# Editing a minibinder against a DUF1798 family protein

Our target is a DUF1798 family protein from Bacillales.

Target sequence: MVNENSLLQMTELLLEYVEISDSRYKKAKELGEKGDFYNEVKPFADDVKSINDRWKEEAREWISIHKPRNLYSQQIESAAEHIEMVSIQAFFPETSRTRFINYVNSAVYVLKQLMILLSEEKKGT

Starting minibinder: MSSEEVKEEIEQLKFDIKYLEEIIAELIRKYDKSKGNISDETLIKILRVLFEMLEEAKEELKEAEKQ

The two are predicted to dock like this:
């Protein structure tokens, strides 16, 4: 059984992590400063992973039960991959700006779409 | 792109490739030395992402050098 309040909270937290990643990338790119592996990159990647893996499974389960027209399990799978990638790539100025922005925008779209659907379900009761 | 902009792109890509190779090599050495005391799962994922970035930069370099 999917706890919709827990799923919404994880979705909001992942959106915050993606926004943090975007800000960190801008700093890395503008200053030419990579992240310190043990003090920044790994701890942040670990924090994101701990929520992202659970979010992916619970979001996929929620979709399998509710079958919304506008969001599919494959989009959840792709968003989870993009979230993981940006949480690491953000610390490296060598990351292509165009590819990074595309991953961020794709992840944000899916996260916001799920938040809308979860909010609509509550109102429909 | 101008001829000068292409040359600058090629030089930046070569620098990025060398830098990524050095980071990857350092992390692999640390992984070998840290056997048993560090979570390997996140390190492996970070290495995977860095290898993908390296391969992408190499493909971009090939494309830029065709010009």

Every structure and outcome here is computed rather than measured, with effects judged by scoring a predicted interface.

## Round 1: E41K+L43M

We begin on the binder's second helix, where E41 forms a salt bridge with target K49 and L43 rests against target F37. Predicted binding is essentially unchanged, so the starting design remains our baseline. The new lysine only grazes K49, while the methionine keeps F37 and adds target K42. Perhaps that salt bridge matters little, although the edits could offset each other.

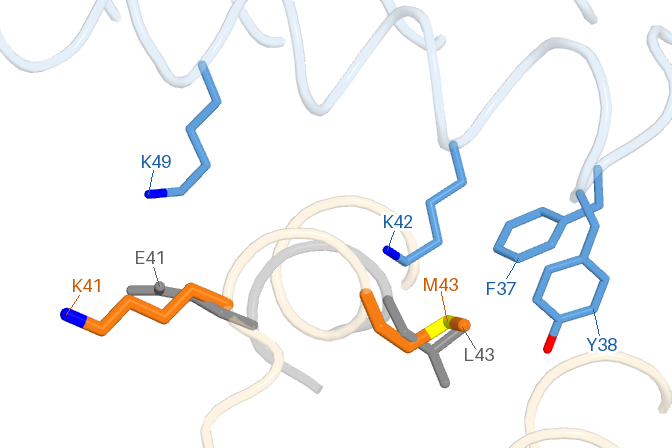
L43M and E41K near target F37, Y38, K42 and K49, with old side chains gray, new ones orange and target residues blue. In every panel, a dashed line is a polar contact in that particular model; the text counts only contacts that most of the models share.

## Round 2: V49E+E60R

Further along this helix, V49 lies against target I88 and Q89, and E60 pairs with target R99. The variant ranks worse, and it cannot be placed reliably on the target. Either edit could be responsible: one puts a charge beside a hydrophobic residue, and the other turns an attraction into a likely repulsion.

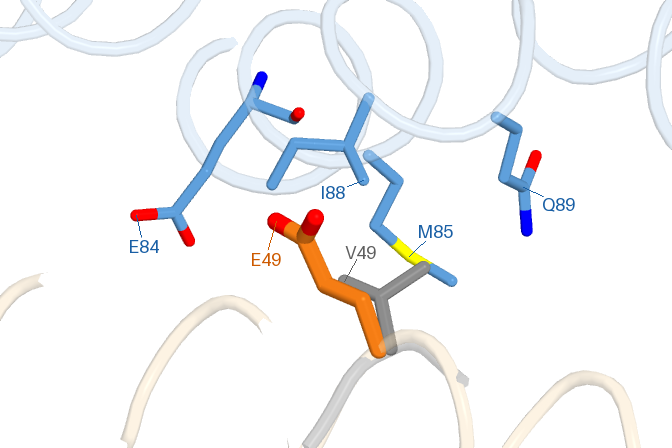
V49E overlaid on the baseline pose, beside target E84, M85, I88 and Q89.

## Round 3: T42S

Binder T42 touches target K42 and hydrogen bonds to target D46. Serine here is predicted to destabilize the complex. Its contacts are uncertain, but since serine retains the hydroxyl, we may suspect that threonine's methyl group helps with packing or orientation.

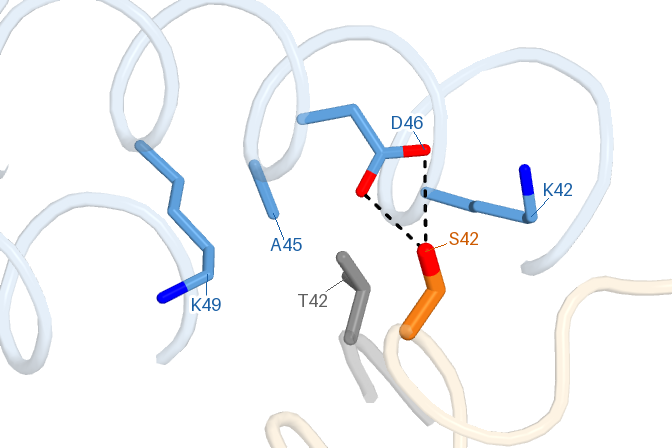
T42S with target K42, A45, D46 and K49.

## Round 4: I46L

Next, binder I46, nestled among target F37, K42 and I88, becomes its isomer leucine. The result is expected to be a weaker binder. No dependable pose emerges, but with size and hydrophobicity so similar, the position of the branch probably matters.

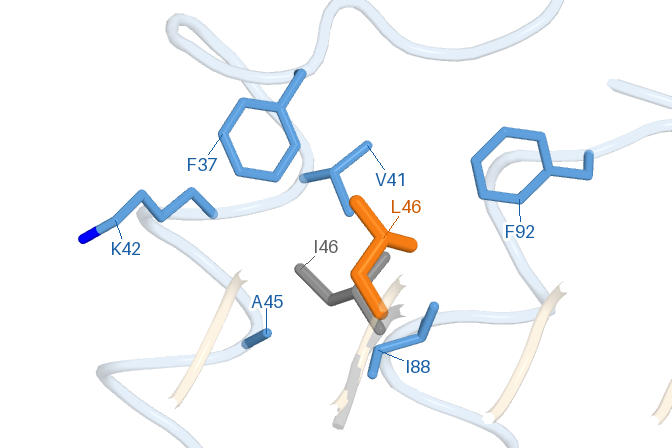
I46L among target F37, V41, K42, A45, I88 and F92.

## Round 5: D16S

On the binder's first helix, D16 meets E94 in a target loop. With serine, the design ranks about the same, and we keep the baseline. Serine still touches E94, suggesting that this contact does not depend on an acid.

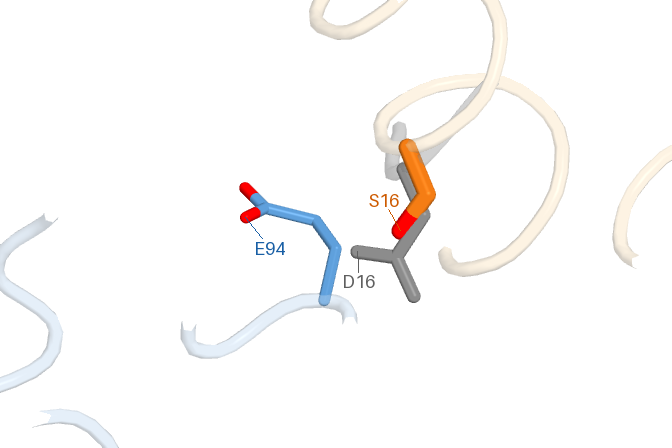
D16S beside target E94.

## Round 6: K45P+V49L

Binder K45 makes a salt bridge with target E84, and V49, a turn away, contacts target I88 and Q89. Replacing both is inferior by the score, and leaves the binding geometry unresolved. Proline may disrupt the second helix, or leucine may fit poorly; we cannot separate the two.

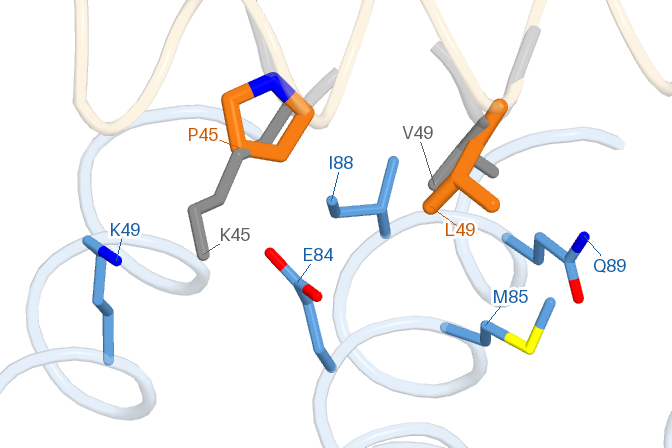
V49L and K45P with target K49, E84, M85, I88 and Q89.

## Round 7: E60D

Now we shorten binder E60, which pairs with target R99, by one carbon. This is predicted to stabilize the complex, and E60D enters the baseline. Aspartate keeps the salt bridge. Elsewhere, binder K45 gains one with target D53, while binder T42 loses touch with target K42. The shorter acid may let the helix settle differently, though the contacts offer no clear explanation.

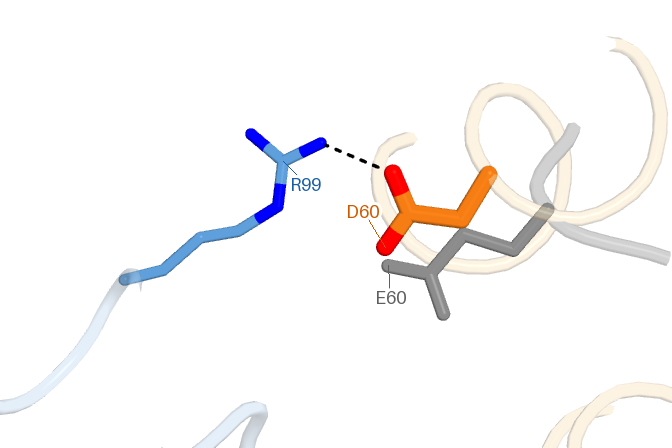
E60D beside target R99.

## Round 8: K30A

K30, on the binder's first helix, just brushes target Y38. Trimming it to alanine leaves the ranking about level, so the edit is not kept. Alanine has no consistent partner on the target, as we might expect of a peripheral position.

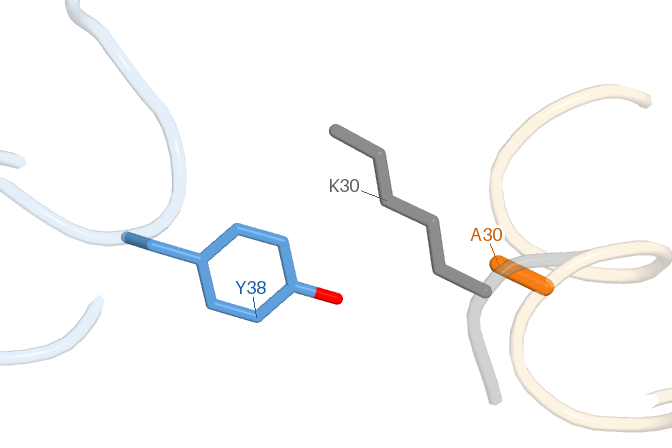
K30A near target Y38.

## Round 9: K45A

In the baseline, binder K45 bridges to target D53 and E84, but also presses against the positively charged target K49. Predicted binding is stronger with alanine, which we carry forward. It still touches E84; meanwhile, binder Y19 gains a hydrogen bond to target K34, and binder E41 loses its bridge to K49. Relief from crowding and repulsion plausibly outweighs the lost salt bridges.

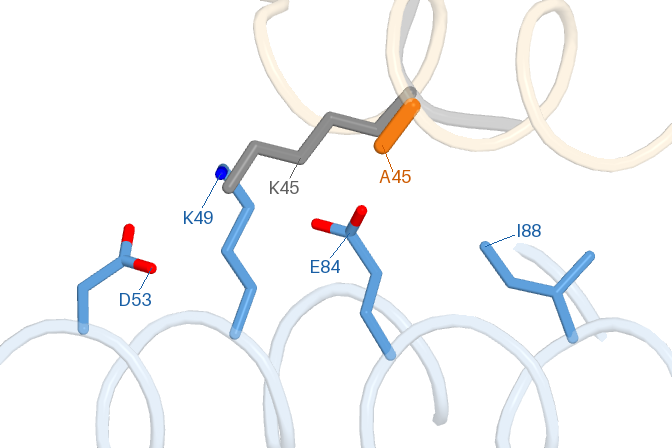
K45A with target K49, D53, E84 and I88.

## Round 10: I23Y+E56D

Here we edit both binder helices. I23 leans on target F92, while E56 contacts target R99 and hydrogen bonds to target Y103. The pair ranks better and joins the baseline. Tyrosine stays against F92, aspartate trades the Y103 bond for a salt bridge with R99, and binder Y19 loses its bond to target K34. The new charge pairing may help, as may an aromatic neighbor for F92, but neither is tested alone.

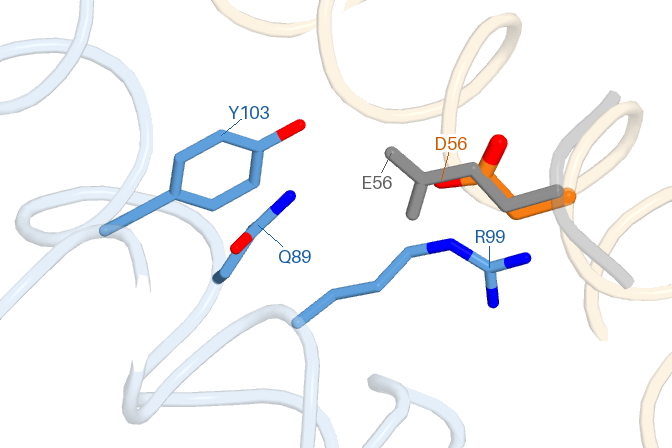
E56D with target Q89, R99 and Y103.

## Round 11: T42M+L43I

Binder T42 now sits against target K42, A45 and D46, hydrogen bonding to the last, and binder L43 touches target F37. Predicted binding is far weaker after these edits. Methionine extends to target K49 and isoleucine adds target K42, but the hydrogen bond disappears, and binder A45 and I46 lose some packing. Together with T42S, this suggests that both threonine's shape and its hydroxyl matter, although L43I may share the blame.

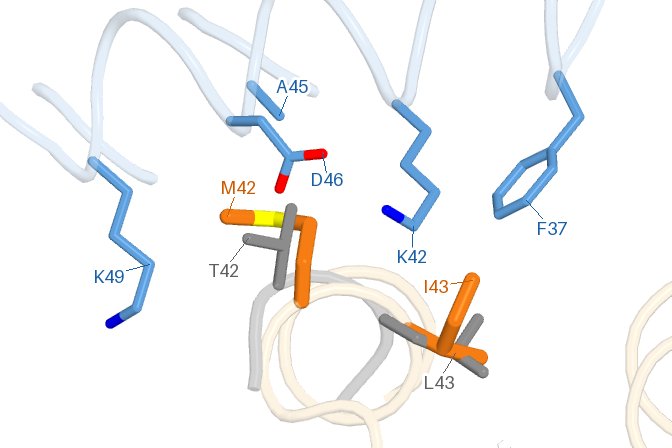
T42M and L43I with target F37, K42, A45, D46 and K49.

## Round 12: D40W

In the loop between the binder's helices, D40 forms a salt bridge with target K42. Tryptophan makes little difference by the score, and the baseline stands. The ring finds no lasting contact, but binder Y31 reaches target F37, and binder D32 and K35 reach target Y38. Those gains may balance the lost bridge.

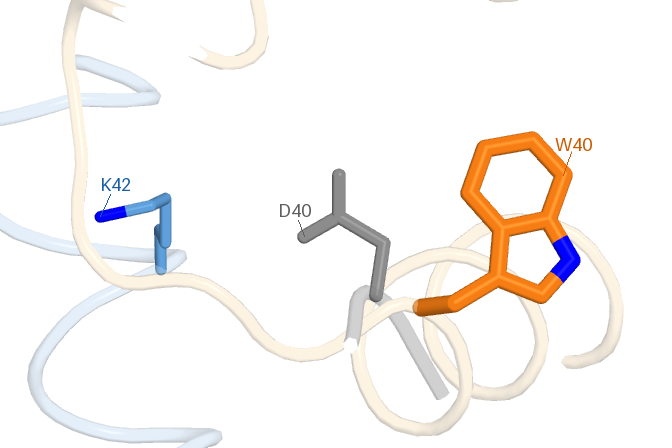
D40W near target K42.

## Round 13: L27M+E41L

Binder L27 rests on target F37, while binder E41 lies near another acid, target D53. This variant ranks alongside the baseline and is set aside. Methionine preserves the F37 contact, and leucine only skims target K49. Either hydrophobic side chain seems adequate at position 27, and removing the charge at 41 brings no evident benefit.

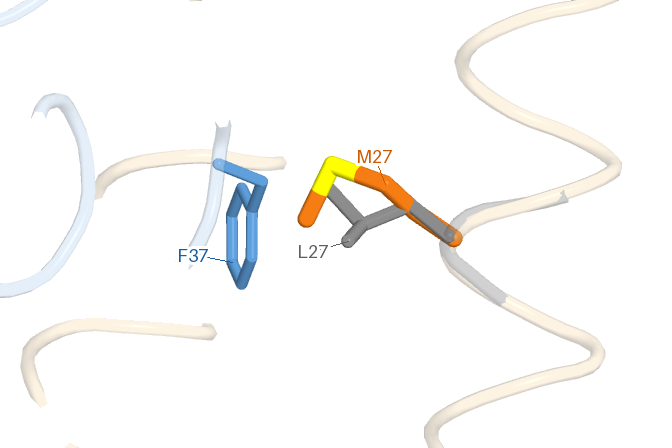
L27M beside target F37.

## Round 14: K30D+A45F

At this point binder K30 contacts target Y38, and binder A45 contacts target E84. The double edit is predicted to destabilize the complex greatly. Aspartate scarcely reaches Y38. Phenylalanine adds target I88, but binder R48 loses its salt bridge to E84, and binder V49 loses target M85 and Q89. The bulky ring may wedge the second helix away, though K30D could also contribute.

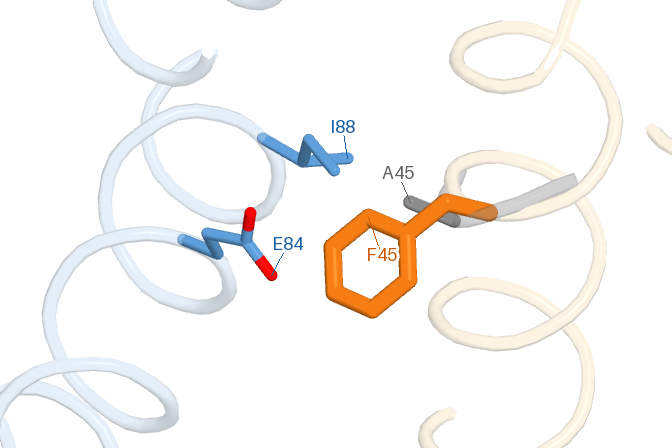
A45F with target E84 and I88.

## Round 15: Y19N+E52Q

Y19, on the binder's first helix, lies against target K34 and E94. E52, on the second, touches target M85 and sits close to the negatively charged target E81. The combination is superior by the score and becomes the baseline. Both new side chains make only faint contact, while binder Y23 picks up K34. Removing the repulsion with E81 is a plausible reason, but we cannot assign credit to either edit.

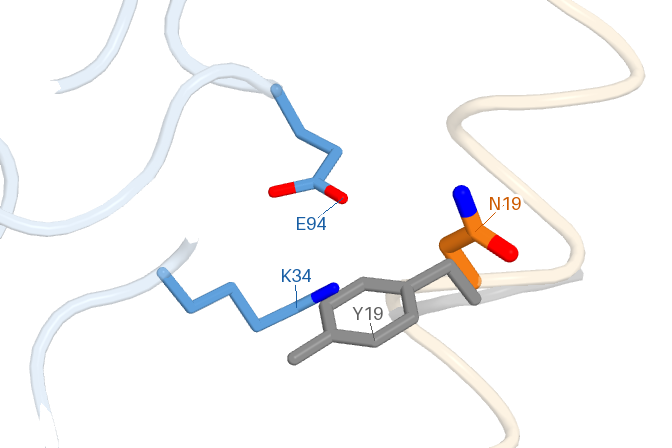
Y19N with target K34 and E94.

## Round 16: D16N

Binder D16 also sits beside a like charge, target E94. Swapping it for its amide leaves predicted binding much as it was, so aspartate stays. Asparagine maintains the contact, and binder Q52 settles against target M85. As with serine earlier, any repulsion relieved here appears unimportant.

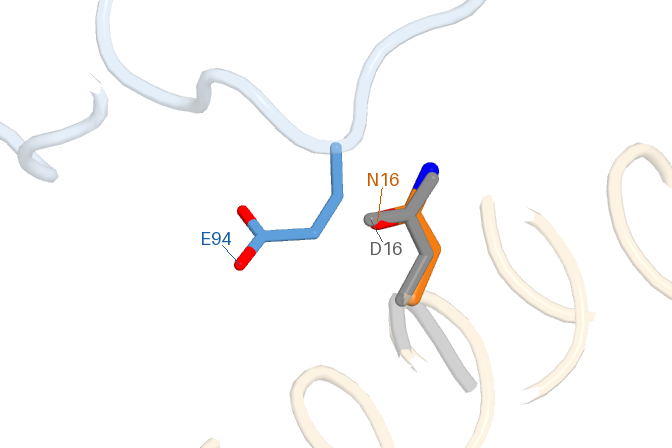
D16N beside target E94.

## Round 17: D32E+E41K

D32, on the binder's first helix, has no regular target partner, and binder E41 remains near target D53. The ranking hardly moves, and neither edit is adopted. The new glutamate likewise finds no partner, and lysine just grazes target K49 without bridging to D53. Both positions seem marginal to the interface.

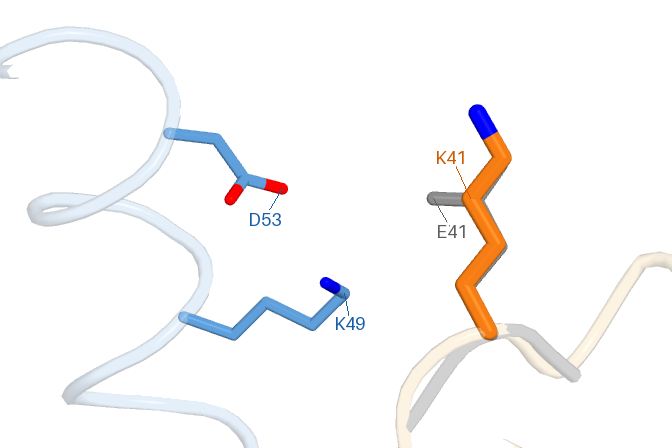
E41K near target K49 and D53.

## Y19N+I23Y+K45A+E52Q+E56D+E60D together

The best design overall is the baseline from round 15. It carries these six edits, has a confidently modelled interface, and is expected to be a far stronger binder than the starting design.

Final sequence: MSSEEVKEEIEQLKFDIKNLEEYIAELIRKYDKSKGNISDETLIAILRVLFQMLEDAKEDLKEAEKQ

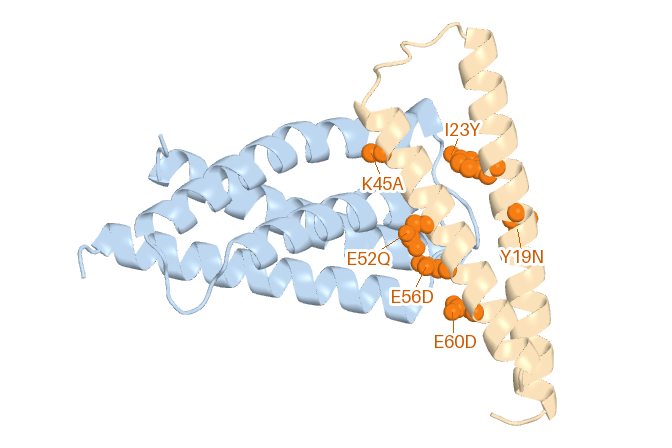
The whole final complex, with the target pale blue, the binder pale orange and side chains that differ from the start as orange spheres.

So what does this target want from a binder? The predictions favor a hydrophobic center on the binder's second helix, where I46, V49, L50 and M53 cover target F37, M85, I88 and F92, supported by Y23 and L27 from the first helix. They prefer isoleucine's shape at 46, threonine at 42 to hydrogen bond with target D46, and a small alanine at 45.

Around that center, they favor short acids at binder positions 56 and 60 facing target R99, and the best design pairs binder R48 with target E84. Neutral amides at 19 and 52 are favored as a pair, just as the evidence for D56 is shared with Y23. Binder positions 16, 32, 40 and 41 appear tolerant of the substitutions tried.

The predictions argue against even conservative changes such as T42S and I46L. With less certainty, because the edits come in pairs, they also discourage methionine at 42, proline or a bulky ring at 45, glutamate or leucine at 49, and a positive charge at 60 opposite target R99.